User: How does a nanobody grip a surface that mixes acidic, basic and oily side chains with a strand's backbone? The target is a DUF3783 domain-containing protein from Lachnoclostridium.

Target: MKKILLFQMDNPLKVKQAIATMRLRVESIPNEKFNITIDSLINGSKEEEAPYSGEIPQGSLLLMCGLNNTEIDQVLYRLRSQKITTTYKAVLTQTNQGWNALELYKEMEKERQEIEARKNN

Starting nanobody: QVQLVESGGGLVQAGGSLRLSCAASGSSFSIGNMGWYRQAPGKERELVAAILRDGITFYADSVKGRFTISRDNAKNTVYLQMNSLKPEDTAVYYCNFVILRRTSPLVWFFDYWGKGTPVTVSS

Computed backbone of the complex, before any changes:
């Protein structure tokens, strides 16, 4: 299933327009669903969790689901061409599909900090 | 580590043609994406053309039909054929090489840039 999930994007319509000809589903995930697993968000689970109302992690996220390397490259070049930026760009994996957005953000920030630490050494 | 060396820039009259070349050295050229960007004085750097590792191409609207990007993986070289040049095409042209790395969950883009080759199109 090929989807792009957007978290905390200021202008999701601009993203959809930039990649419109790729025929990918683009869905914005509201903050109250940050406690729902990524797998459940993709599959349209009807199971209702209580809306999430805790702390919201910082930064925008573009999550690419089921795209091959060619499609990932095209998405990124189309966004770059339209000057659309995000804090995080990630791909769905077997490991992270069982995470919710909160867990995903924690791991993304951990990786970002490790890479930043290399730059300072 | 990738090093990029551009050539082919210069001065040309409007309506003329130039061919830019960018030779890449280092590992993994065939797994990267190549592009040309340009920056005119006082303006932001903008994408002109890109050619992805699978051969798919992208062009800025302002150059479609006039510019052609191509790559020769055996020579680790990307080319930009610029025809029907206009004074508005005057800029420094930069070669770009992008490697995509996945560190799960993140996708990282490592950009490598050439030093640039100036192009001036006189009326």
């Amino acid at each position: 299933m090929k989807k792009i999930l957007l978290f905390q994007m200021d202008n999701p319509l601009k993203v959809k327009q930039a990649i419109a000809t790729m025929r990918l589903r683009v869905e914005s995930i509201p903050n109250e669903k940050f406690n729902i697993t990524i797998d459940s968000l993709i599959n349209g689970s009807k199971e209702e969790e209580a809306p999430y109302s805790g702390e919201i992690p910082q930064g925008s996220l573009l999550l690419m689901c089921g795209l091959n390397n060619t499609e990932i490259d095209q998405v990124l070049y189309r966004l770059r061409s339209q000057k659309i930026t995000t804090t995080y760009k990630a791909v769905l994996t077997q490991t992270n599909q069982g995470w919710n957005a909160l867990e995903l953000y924690k791991e993304m920030e951990k990786e970002r900090q490790e890479i930043e630490a290399r730059k300072n050494n | 580590q990738v090093q990029l060396v551009e050539s082919g820039g210069g001065l040309v009259q409007a309506g003329g043609s130039l061919r830019l070349s960018c030779a890449a050295s280092g590992s993994s050229f065939s797994i990267g994406n190549m592009g040309w960007y340009r920056q005119a004085p006082g303006k932001e750097r903008e994408l002109v053309a890109a050619i992805l590792r699978d051969g798919i191409t992208f062009y800025a609207d302002s150059v479609k039909g006039r510019f052609t990007i191509s790559r020769d993986n055996a020579k680790n070289t990307v080319y930009l054929q610029m025809n029907s040049l206009k004074p508005e095409d005057t800029a420094v042209y930069y070669c770009n090489f992008v490697i995509l790395r996945r560190t799960s969950p993140l996708v990282w883009f490592f950009d490598y840039w050439g030093k640039g080759t100036p192009v001036t199109v006189s009326s």

Model: It has to pair charges, cover nonpolar patches and satisfy backbone hydrogen bonds all at once. None of these binders has been made or tested, so structures and binding effects are all predictions. Numbering runs sequentially along each chain, without an antibody scheme. Each round mutates the reference, the best design so far.

User: What does Val98Glu in CDR3 do?

Model: Predicted affinity increases greatly, making this the reference. Valine only grazes the target's Tyr77 and Arg80, whereas glutamate forms a salt bridge with Arg80 and rests against Leu76. The charge pair probably drives the gain, though the pose also shifts.

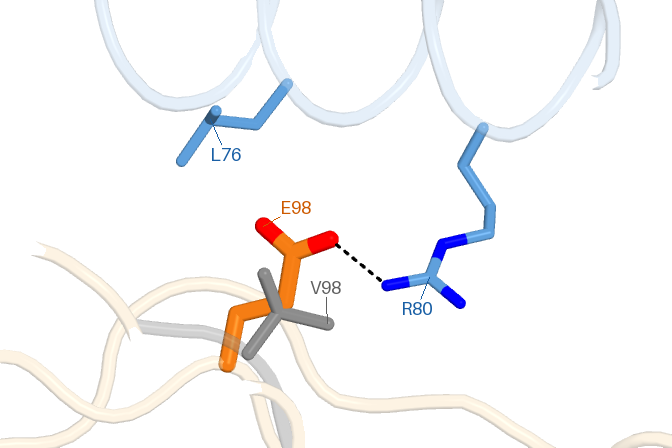
Val98Glu near the target's Leu76 and Arg80, with the old side chain gray, the new one orange and target residues blue. These views use one predicted model apiece and draw its polar contacts as dashes; the text goes by what most predictions agree on, which may be fewer bonds.

User: And Phe58Ile in CDR2?

Model: Predicted binding is much weaker. Both side chains touch the target's Tyr77, so the contacts explain little, but a flat ring may suit that tyrosine better than a branched chain.

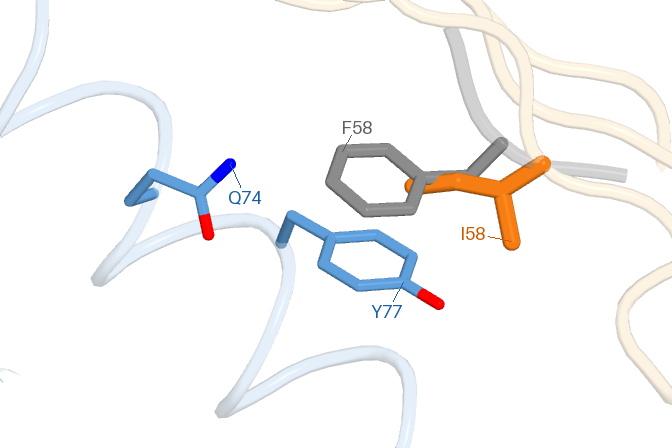
Phe58Ile beside the target's Gln74 and Tyr77.

User: What about Leu52Tyr/Phe109Leu?

Model: Predicted affinity decreases sharply, and no reliable pose emerges. In the reference, CDR2's Leu52 lies against the target's Asp73, Gln74 and Tyr77, while CDR3's Phe109 meets Met64, Ile72, Leu76 and Lys89. Either mutation could spoil the fit.

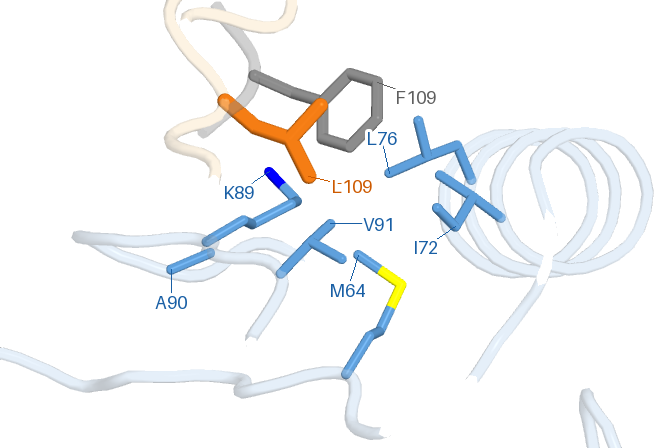
Phe109Leu among the target's Met64, Ile72, Leu76 and Lys89.

User: How does Arg53Glu in CDR2 fare?

Model: Binding is predicted to be far weaker, with the pose uncertain. Arginine forms a salt bridge with the target's Asp73, so glutamate presumably replaces attraction with repulsion.

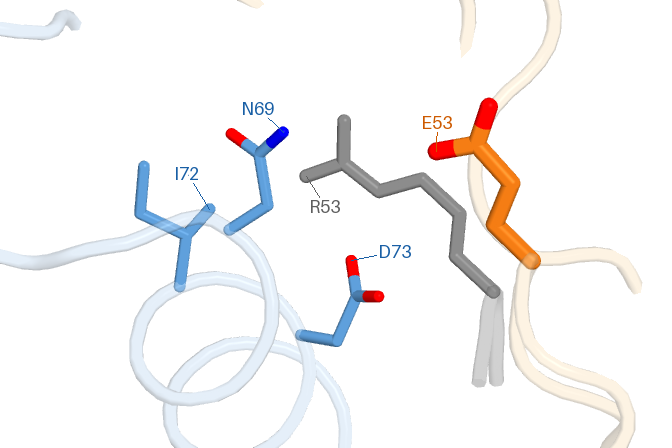
Arg53Glu near the target's Asn69, Ile72 and Asp73.

User: What comes of Val107Ala/Phe110Gln in CDR3?

Model: Predicted binding is stronger, and both mutations join the reference. Alanine gives up valine's packing against the target's Val91 and Thr93 but keeps the backbone hydrogen bond to Val91. Glutamine only brushes the target's Ile115, where phenylalanine packed. New contacts nearby, including binder Ser104 to target Glu111, suggest the loop settles differently, but neither mutation can be credited alone.

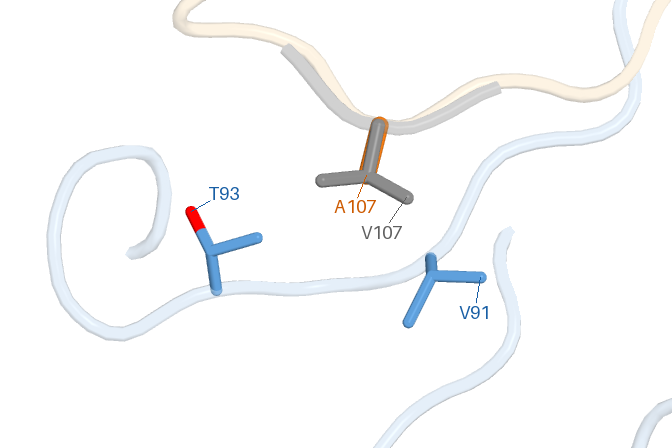
Val107Ala beside the target's Val91 and Thr93.

User: What happens with the reversal, Glu98Val?

Model: There is a large decrease in predicted affinity. Glutamate by now pairs with both Arg80 and Lys89 of the target; valine loses both salt bridges, and the pose moves. This supports a need for negative charge here.

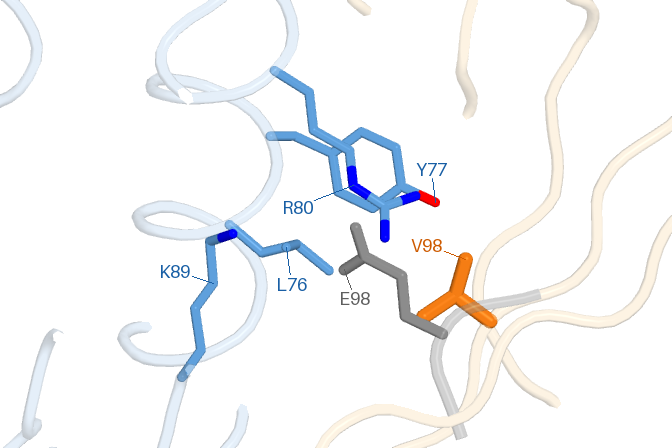
Glu98Val near the target's Leu76, Tyr77, Arg80 and Lys89.

User: And Asp54Thr in CDR2?

Model: Predicted affinity is essentially unchanged, so the reference keeps aspartate. Either residue only skims the target's Thr70, suggesting that this position contributes little.

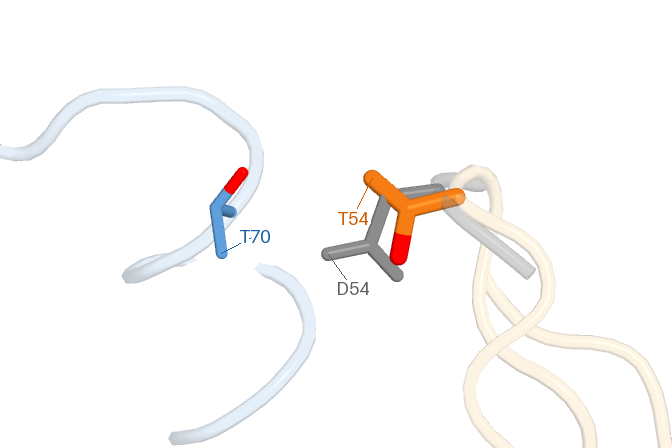
Asp54Thr beside the target's Thr70.

User: What does Gly32Ala/Phe109Glu do?

Model: It makes predicted binding much weaker and leaves the pose unresolved. CDR1's Gly32 sits just within reach of the target's Asp73, and Phe109 nestles against Ile72, Leu76 and Val91. Burying a charge among those oily residues is probably costly, though alanine may contribute too.

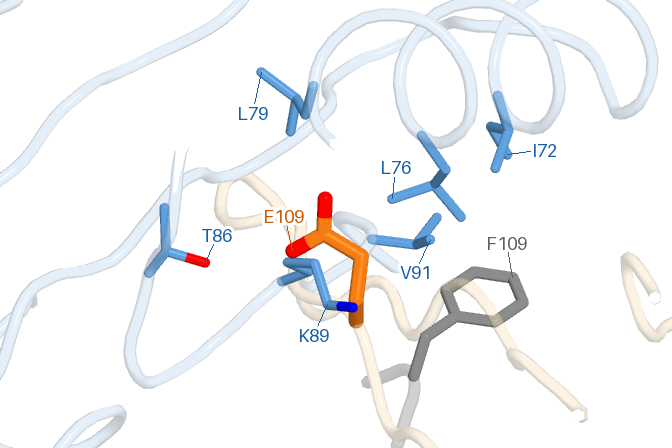
Phe109Glu, overlaid on the earlier pose, near the target's Ile72, Leu76, Lys89 and Val91.

User: How about Arg53Ala/Phe109Tyr?

Model: Predicted affinity decreases steeply, without a dependable pose. Alanine cannot keep arginine's salt bridge to the target's Asp73, and tyrosine brings a hydroxyl to phenylalanine's nonpolar site. Their effects cannot be separated.

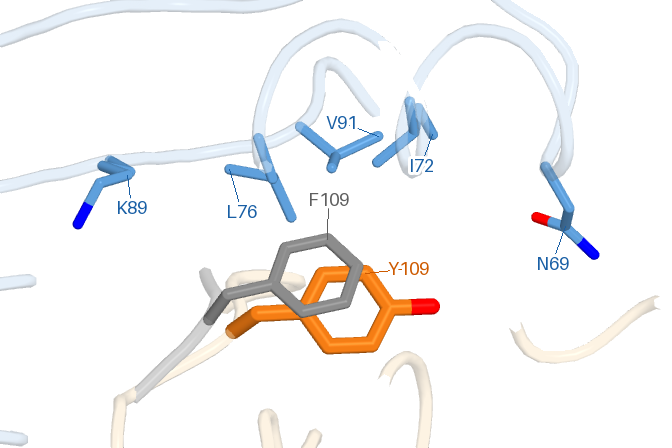
Phe109Tyr near the target's Ile72, Leu76, Lys89 and Val91.

User: What about Asn33Lys in CDR1?

Model: Far weaker binding is predicted, and the binder's placement is unclear. Asparagine hydrogen-bonds to the backbone of the target's Asp73. Lysine might seem a match for that acid, but it may be too long for this close contact.

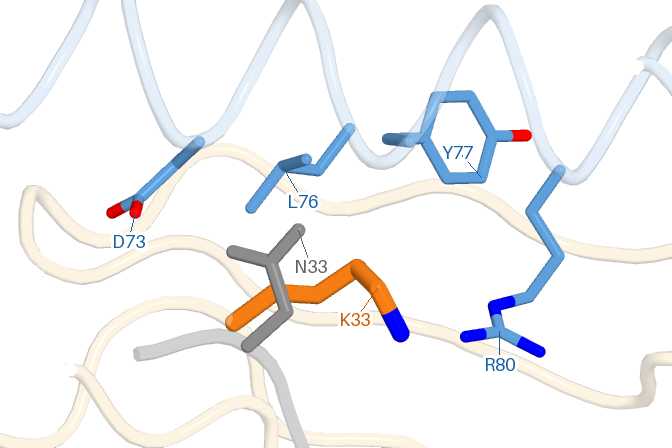
Asn33Lys near the target's Asp73, Leu76, Tyr77 and Arg80.

User: And Leu106Val/Trp108Ile in CDR3?

Model: Predicted affinity decreases greatly. Valine retains most of leucine's partners, including the target's Trp99 and Met108. Isoleucine touches the target's Glu111 and Ile115, but lacks tryptophan's hydrogen bond to Glu111 and its packing against Tyr88, Ala90, Met108 and Arg112. The pose shifts, and lost bulk at either position could be responsible.

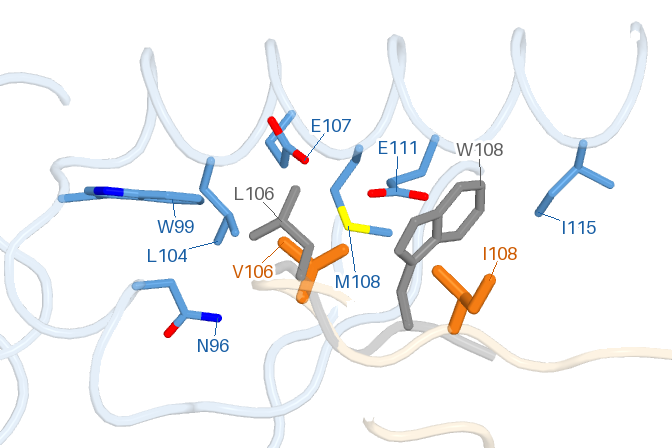
Leu106Val/Trp108Ile near the target's Trp99, Met108, Glu111 and Ile115.

User: How does Phe109Trp fare?

Model: Predicted binding is much weaker. Tryptophan still reaches the target's Ile72 and Leu76 and adds Met64, but loses phenylalanine's contact with Val91 and its backbone hydrogen bond to Lys89. The pose moves, suggesting that the larger ring fits poorly.

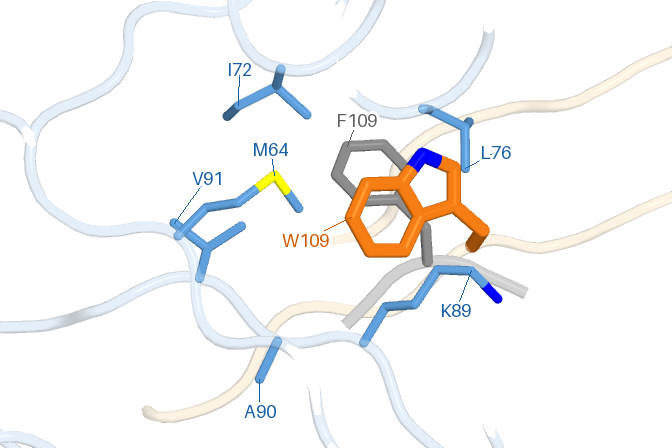
Phe109Trp among the target's Met64, Ile72, Leu76, Lys89 and Val91.

User: What does Pro105Arg in CDR3 do?

Model: Predicted affinity increases, and this becomes the reference. Proline makes only glancing contacts. Arginine forms a salt bridge with the target's Glu107, lies against Thr95 and Trp99, and makes backbone hydrogen bonds to Thr93 and Asn96. Its reach and charge likely help, as may the backbone NH that proline lacks.

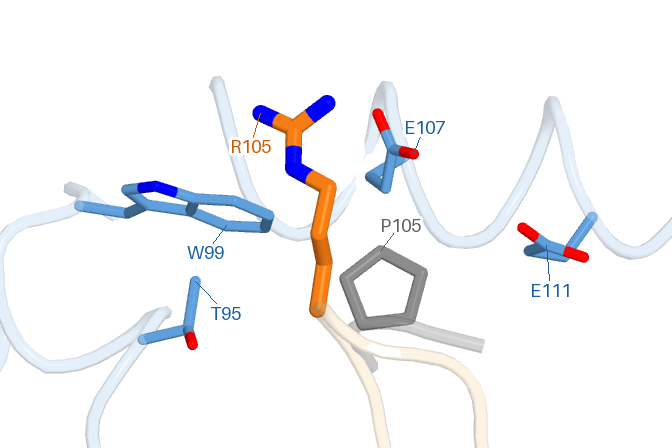
Pro105Arg near the target's Thr95, Trp99, Glu107 and Glu111.

User: What comes of Ile31Glu/Leu52Phe?

Model: The pair gives far weaker predicted binding. CDR1's position 31 has no lasting target contact with either residue. Phenylalanine keeps the target's Tyr77 but trades leucine's Asp73 and Gln74 for Leu76 and Arg80, and binder Asn33 loses its hydrogen bond. A ring may be too bulky at 52, although neither aromatic mutation there appears alone.

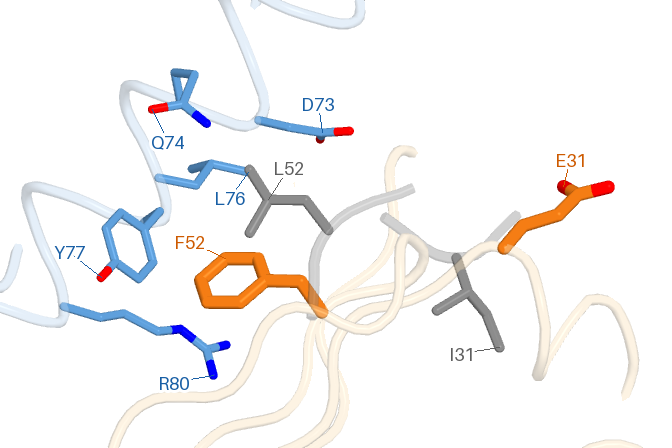
Ile31Glu/Leu52Phe with the target's Asp73, Gln74, Leu76, Tyr77 and Arg80.

User: And Gly32Asp?

Model: Predicted affinity decreases sharply. Where glycine has no side chain, aspartate puts a negative charge near the target's Asp73, and binder Asn33 loses its hold on that residue. Repulsion is the likely cause, perhaps with crowding.

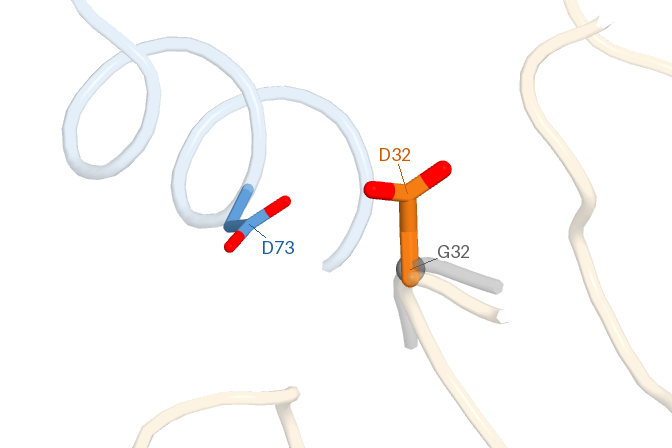
Gly32Asp beside the target's Asp73.

User: Which design is best overall, and what does this target want?

Model: The best carries Val98Glu/Pro105Arg/Val107Ala/Phe110Gln, with a confidently modelled interface and much stronger predicted binding than the start.

Final nanobody: QVQLVESGGGLVQAGGSLRLSCAASGSSFSIGNMGWYRQAPGKERELVAAILRDGITFYADSVKGRFTISRDNAKNTVYLQMNSLKPEDTAVYYCNFEILRRTSRLAWFQDYWGKGTPVTVSS

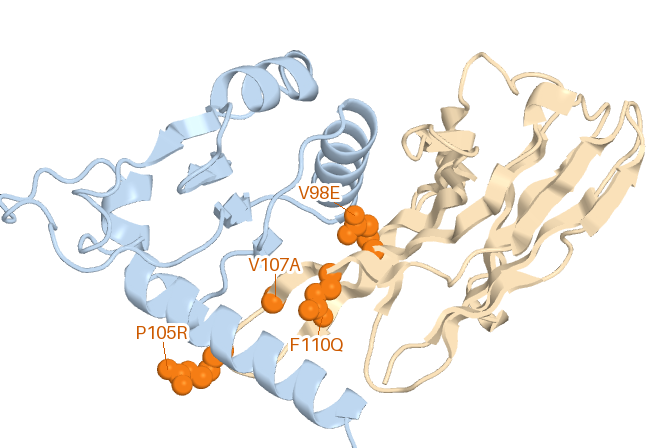
The final complex, with the target pale blue, the binder pale orange and the mutated side chains as orange spheres.

The predictions favor matched charges: binder Glu98 and Asp111 against the target's Arg80 and Lys89, Arg53 against Asp73, and Arg105 against Glu107. They favor Phe109 in the nonpolar patch of Ile72, Leu76 and Val91, with binder positions 107 and 109 hydrogen-bonding to the target's strand through their backbones.

Around the target's Asp73 and Tyr77, they favor the binder's small Gly32, compact Asn33, aliphatic Leu52 and aromatic Phe58. Large hydrophobic residues at binder positions 106 and 108 also seem worth keeping, while 54 accepts threonine. They disfavor acids near the target's Asp73, lysine at binder position 33, tryptophan at 109, and mutations that cost the key salt bridges or strand pairing.